# Notebook: a nanobody against the ribosomal silencing factor RsfS

The surface of interest lies on the ribosomal silencing factor RsfS from Petrotogaceae. It is a mostly greasy patch, rich in aromatic side chains, with a few acidic residues among them. RsfS is known for binding the large ribosomal subunit and hindering its joining with the small one. The chain used here may be only one domain of the protein.

Target sequence: MKIKSEEEIFELAKKIYKVIDEKDGINIKVLDMKNSPLLVDYFIIATGNSETHLNAIKEAVVEEFKKNDHQLLYYDRDRITDWIIVDGGSIVVHLFSEKAREFYDLEGLWVESERIKID

Starting nanobody sequence: QVQLVESGGGLVQAGGSLRLSCAASGSIGILLVAGWYRQAPGKQRELVATIKGSGIIDYADSVKGRFTISRDNAKNTVYLQMNSLKPEDTAVYYCRHYYPENWGPSEYWGQGTQVTVSS

Modelled complex:
């Protein structure tokens, strides 16, 4: 198994961000989780407007991880969910419906984590 | 696994007060949302109050100003202080907690505690 450097992980996070954006993911946020108690470098959080839209974003994200030889620990395969997770270990992607994003307030839980701007 | 145990229910005269407790035990993760729901005979279960891991609190209009939700993180316990009780508050009260897992939120319910308000 190939271990990626911090720079390589950040570049992968940027690629994942761009894939989500290309699939019209809504309100995409990248949180720097390296100072958190979790063993995660980045959270990437986005909203989809339907189950079909959420699934399309998820599939594109999974494919991007595979293209970059990044082994996933887990990802949701079920078609019915308000909160889809793609767990890449160092990068964890959270895809929400608008209502679920507001209800669970994952971003508020991690208000102290730096939000990273992707150009 | 998480187990939720409710306590504090009982019979009280109108205008009185009760404090419900919901103690969580087991493999407790980071609390996303905790809430109290109630169900009167012949009615649908309704949301009473929520508290999010971020600290954001919401109440049903019917209980605003009378009920207070709070949590004690050290005891993994969520409380519902119910003041100025009315006969229409008579119901079985349930606590519901959400914790993150690899497959999104895991939902747990208590078994319920009866609150009866006599006129």

On the target, one helical stretch supplies E102, F103, Y104, L106, G108 and L109. Neighboring strands supply F43, W83, I85, D87, V92 and H94, and loops add L38, V40, D76, I80, D105 and W110. Nothing was measured: the complexes were computed, and each variant was judged by how its predicted interface rated. For the starting nanobody, the prediction did not settle on a trustworthy placement, so its contacts were unknown. It served as the first template.

## 1. G53E

The swap G53E put a long, negatively charged side chain in place of glycine in CDR2. The variant ranked worse than the template, which stayed unchanged. Neither glycine nor glutamate could be assigned reliable contacts, so the models offered no structural explanation.

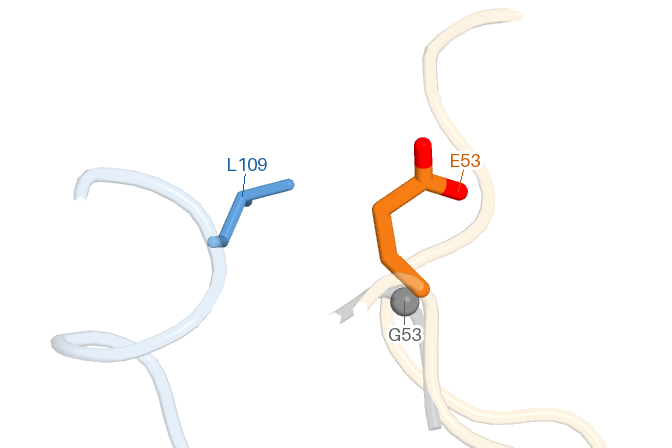
Close-up of G53E, with the old side chain in gray, the new one in orange and the target's L109 in blue. In every panel, a dashed line is a polar contact in that particular model; the discussion ignores those that don't recur across predictions.

## 2. V33P

In CDR1, V33P exchanged a greasy, branched residue for rigid proline. The calculation disfavored it, and V33 was kept. The binder's position remained uncertain before and after the swap. Proline restricts the backbone, which may have disturbed the loop, but no contact was available to test that idea.

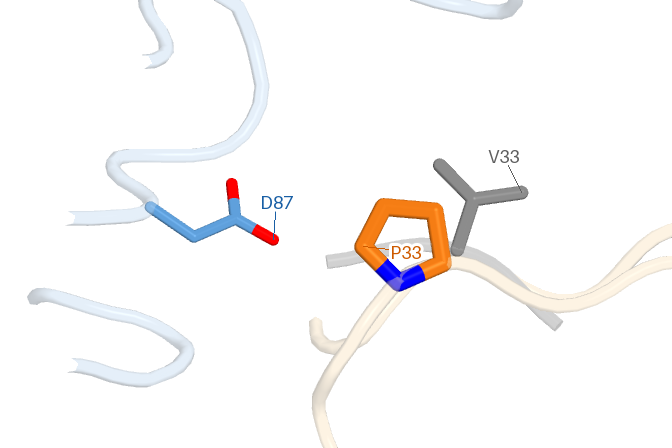
Close-up of V33P, with the old binder laid onto the new pose and the target's D87 drawn.

## 3. S54R

S54R replaced a small polar side chain in CDR2 with a long, positively charged one. This variant ranked lower than the template, so S54 remained. The target has acidic residues that could in principle attract arginine, but no dependable placement showed it meeting one. The reason stayed open.

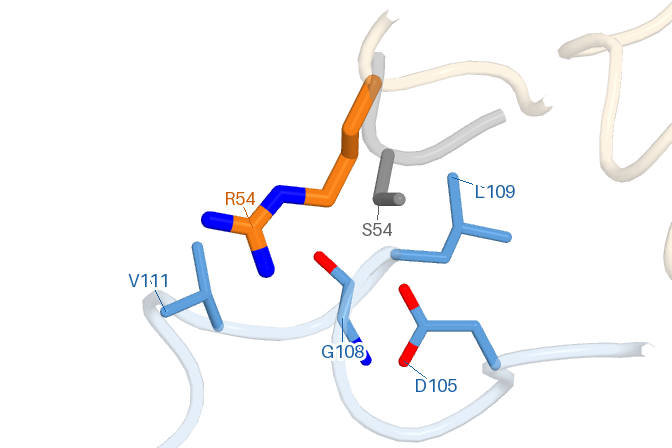
Close-up of S54R, with the target's D105, G108, L109 and V111 drawn.

## 4. S54D

The same CDR2 position next received a negative charge through S54D. The swap was expected to hurt predicted binding, and serine was retained. Aspartate is much closer to serine in size than arginine is, yet it fared no better in kind. With no reliable pose on either side of the change, its contacts could not be compared.

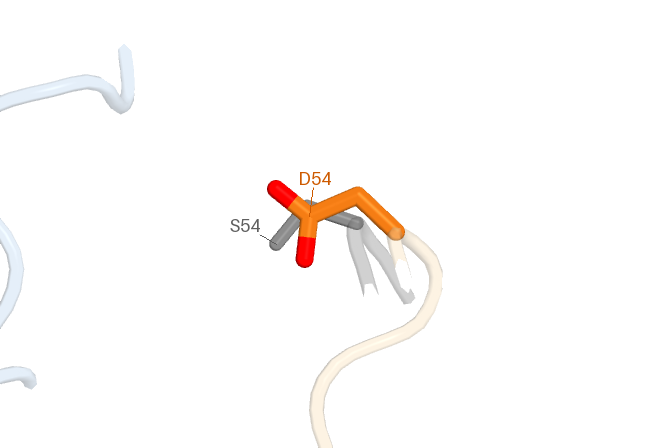
Close-up of S54D, with the old binder laid onto the new pose and no target residue close enough to be drawn.

## 5. S54Y

S54Y brought a large aromatic ring to position 54. It too ranked worse, leaving the template as it was. Positive, negative and aromatic replacements had now all been disfavored here. That pattern hinted that serine's small, uncharged side chain suited the position, though the models could not yet say what it touched.

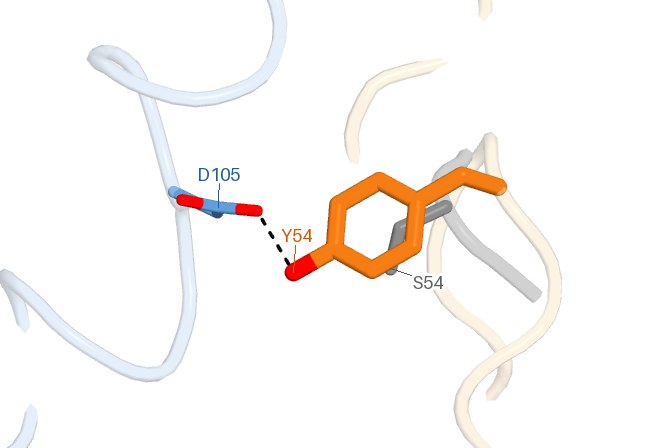
Close-up of S54Y, with the old binder laid onto the new pose and the target's D105 drawn.

## 6. Y98R

Y98R, in CDR3, traded an aromatic side chain for a positively charged one. The variant was disfavored by the calculation, and Y98 stayed in the template. Losing the aromatic ring may have mattered on such a greasy target surface, but neither version had a placement firm enough to confirm it.

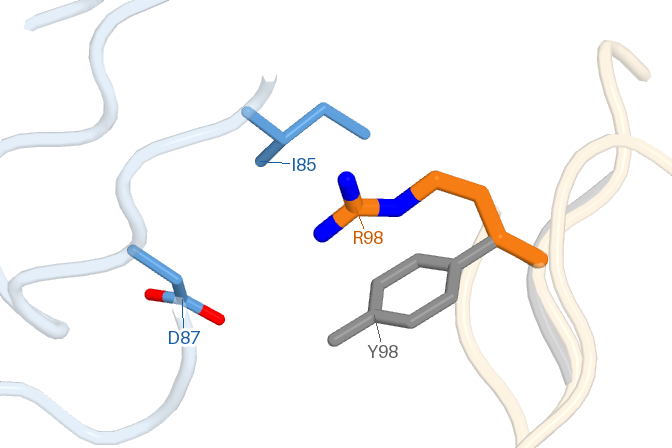
Close-up of Y98R, with the old binder laid onto the new pose and the target's I85 and D87 drawn.

## 7. G104K

G104K gave a CDR3 glycine position a long, positively charged side chain. It ranked better than the template and was carried forward. The prediction now offered a usable placement, in which K104 formed a salt bridge with the target's D76, rested against D76 and I85, and hydrogen-bonded to the backbone of W83. Opposite charges probably favored the pairing with D76, a contact glycine has no side chain to make.

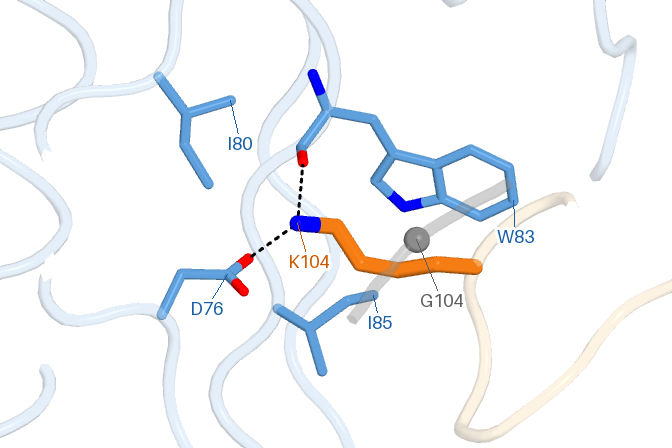
Close-up of G104K, with the target's D76, I80, W83 and I85 drawn.

## 8. P100L

With K104 in place, P100L changed another CDR3 residue, from proline to leucine. The variant ranked far better and became the new template, carrying both L100 and K104. P100 had made no lasting contact with the target, whereas L100 settled against W83. K104 lost its packing against D76 in the same model. The likely gain was a greasy side chain meeting a greasy aromatic one.

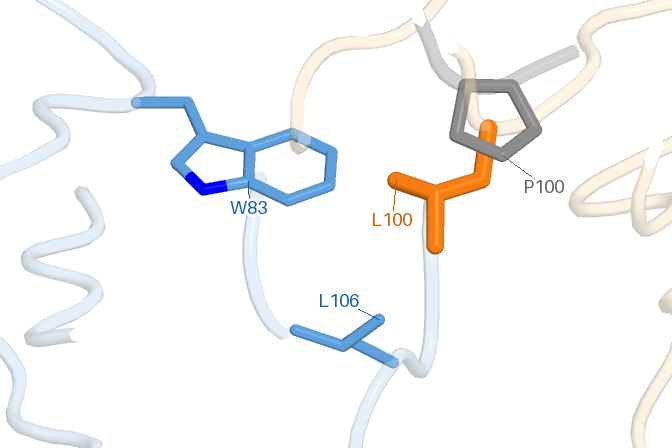
Close-up of P100L, with the target's W83 and L106 drawn.

## 9. P105D

P105D placed a negative charge near the end of CDR3. It ranked lower, so P105 was kept. The contacts alone would not have predicted this: both versions lay against W83 and Y104, the new aspartate added a hydrogen bond to Y104, and L100 gained contact with L106. One possible cost was putting a charge among largely aromatic neighbors.

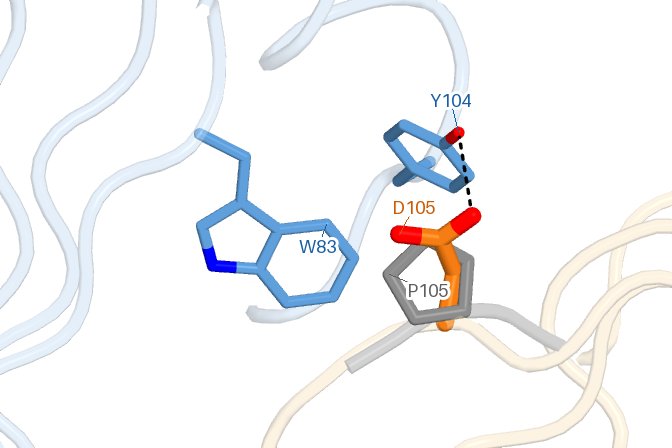
Close-up of P105D, with the target's W83 and Y104 drawn.

## 10. L100G

L100G cut the leucine at position 100 back to glycine. The swap was expected to hurt, and L100 remained. Leucine's packing against W83 disappeared and glycine made no stable contact of its own. K104 gained a hydrogen bond to the backbone of W83, but the overall ranking still fell. The missing greasy side chain is the simplest explanation.

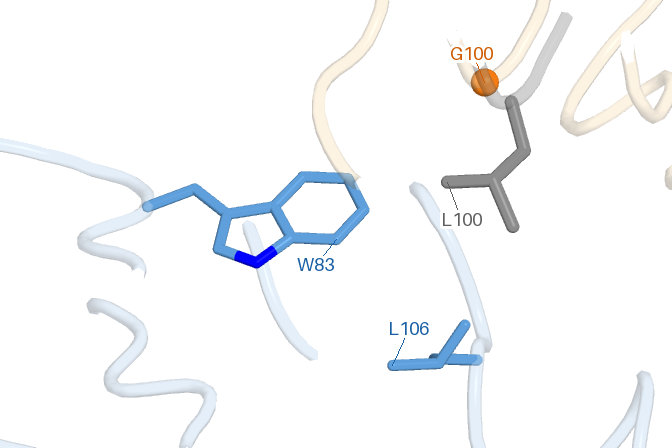
Close-up of L100G, with the target's W83 and L106 drawn.

## 11. Y98W

Position 98 came up again with Y98W, which exchanged one aromatic side chain for a larger one. The variant ranked higher and was adopted, so the template now held W98, L100 and K104. Both tyrosine and tryptophan lay against F103 and Y104, while L100 picked up contact with L106 in the new model. Tryptophan's broader aromatic surface probably suited this pair of target rings.

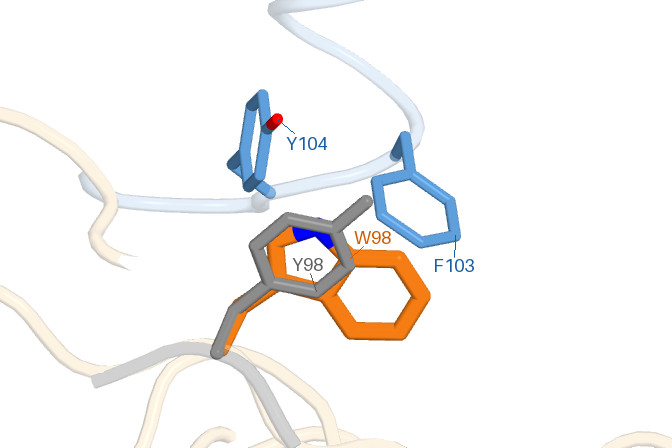
Close-up of Y98W, with the target's F103 and Y104 drawn.

## 12. V33D

V33D replaced the CDR1 valine with a negatively charged residue. It ranked far worse, and the template did not change. V33 had nestled against F103 and Y104; D33 kept only a faint touch on F103. Elsewhere, K52 lost its hydrogen bond to the backbone of E102 and L100 lost L106, while K104 gained contact with Y74. A charged side chain was probably a poor match for the two aromatic residues.

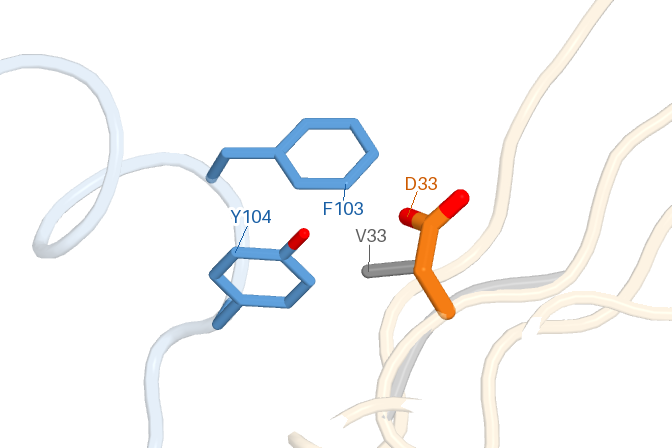
Close-up of V33D, with the target's F103 and Y104 drawn.

## 13. W103S

W103S shrank a large aromatic residue in CDR3 to a small polar one. The calculation disfavored it by a wide margin, and W103 stayed. Tryptophan had filled a pocket of contacts with L38, V40, F43, I85, D87, V92 and H94, and had hydrogen-bonded to D87. Serine reached only V92. Contacts from L32 to Y104, K52 to the E102 backbone and L100 to L106 also vanished. New contacts from K52 to the target's D105, K104 to Y74 and P105 to I85 did not make up for the losses, most likely because serine is too small to cover the same area.

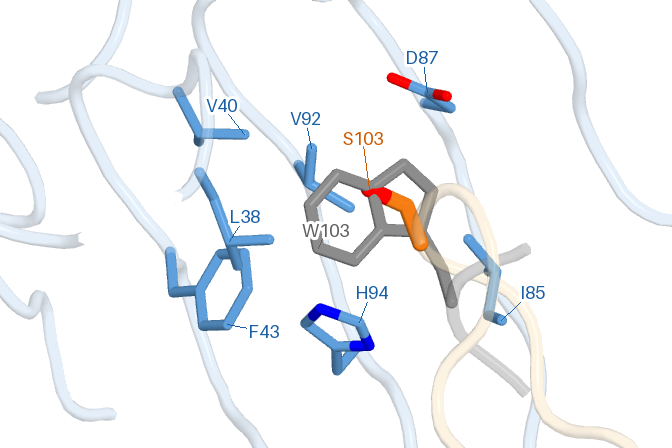
Close-up of W103S, with the target's L38, V40, F43, I85, D87, V92 and H94 drawn.

## 14. V33L

V33L kept position 33 greasy but made its side chain larger. The variant ranked worse, so valine was retained. Both residues lay against F103 and Y104, so the direct contacts did not separate them. The differences were nearby: I30 lost L109, L32 lost Y104, and K52 lost a hydrogen bond to the backbone of F103. Leucine's extra size may have unsettled these neighbors.

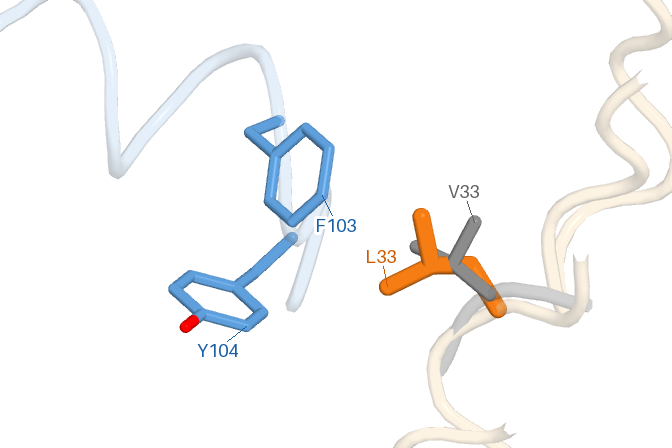
Close-up of V33L, with the target's F103 and Y104 drawn.

## 15. S54N

S54N exchanged the CDR2 serine for a somewhat larger polar residue, still uncharged. It was disfavored, and S54 stayed. Serine and asparagine each hydrogen-bonded to the target's D105 and sat against G108. The only recorded loss was I30's contact with L109. Asparagine's greater bulk might have contributed, but the contacts explain little.

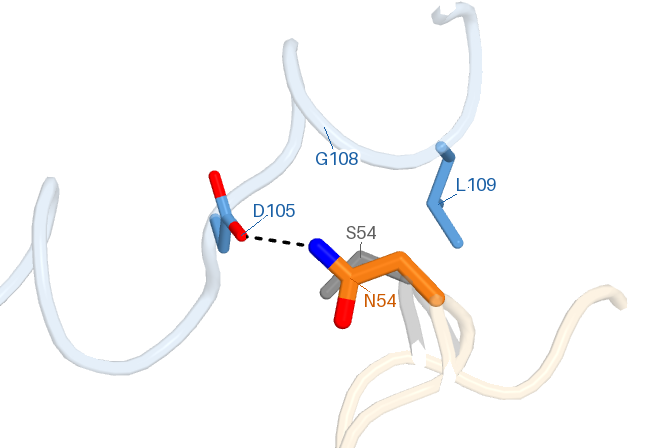
Close-up of S54N, with the target's D105, G108 and L109 drawn.

## 16. L32I

L32I swapped one greasy CDR1 residue for another of the same size. The variant ranked lower, and L32 was kept. Either side chain lay against W83 and Y104. However, I30 lost L109 and K52 lost its hydrogen bond to the backbone of E102. Size and polarity cannot account for the result, and why those neighbors changed remains unclear.

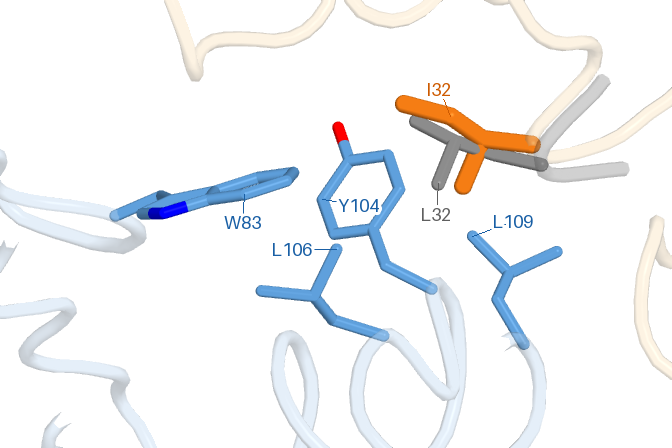
Close-up of L32I, with the target's W83, Y104, L106 and L109 drawn.

## The design at the end

The best design was the template from trial 11, carrying Y98W, P100L and G104K. It ranked far better than the starting nanobody, with moderate confidence in its predicted interface.

Final nanobody sequence: QVQLVESGGGLVQAGGSLRLSCAASGSIGILLVAGWYRQAPGKQRELVATIKGSGIIDYADSVKGRFTISRDNAKNTVYLQMNSLKPEDTAVYYCRHWYLENWKPSEYWGQGTQVTVSS

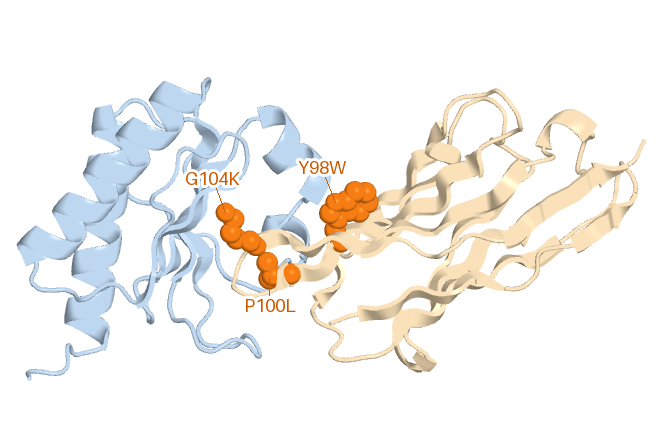
The whole final complex, with the target in pale blue, the binder in pale orange and the side chains that differ from the start as orange spheres.

## What this target wants from a binder

The predictions favor a binder that meets this surface with broad, greasy side chains and a few well-placed polar ones. In CDR3, W103 covers the strand and loop patch from L38 to H94, and cutting it down to serine was costly. Position 98 favors a large aromatic residue against F103 and Y104: tryptophan ranked above tyrosine, and arginine ranked below it. Position 100 favors leucine against W83 and L106, with both proline and glycine ranking lower. Position 104 rewards a positive charge near D76, although lysine was the only replacement tried.

In CDR1, valine was preferred at 33 over proline, aspartate and leucine, which argues for a compact greasy residue facing F103 and Y104. Leucine was preferred at 32 over isoleucine, for reasons the contacts leave open. In CDR2, serine at 54, beside the target's D105 and G108, outranked arginine, aspartate, tyrosine and asparagine, so a small, uncharged polar residue looks safest. K52 and I30 also touch the target in the final model, but neither was varied, so their importance is untested.

The main things to avoid are charges facing the aromatic residues, as at binder positions 33 and 105, and the loss of large side chains from the center of CDR3. Evidence from the first six trials is weaker, because those models lacked a reliable placement. P105D also carries a caution: an added hydrogen bond did not guarantee a better predicted interface.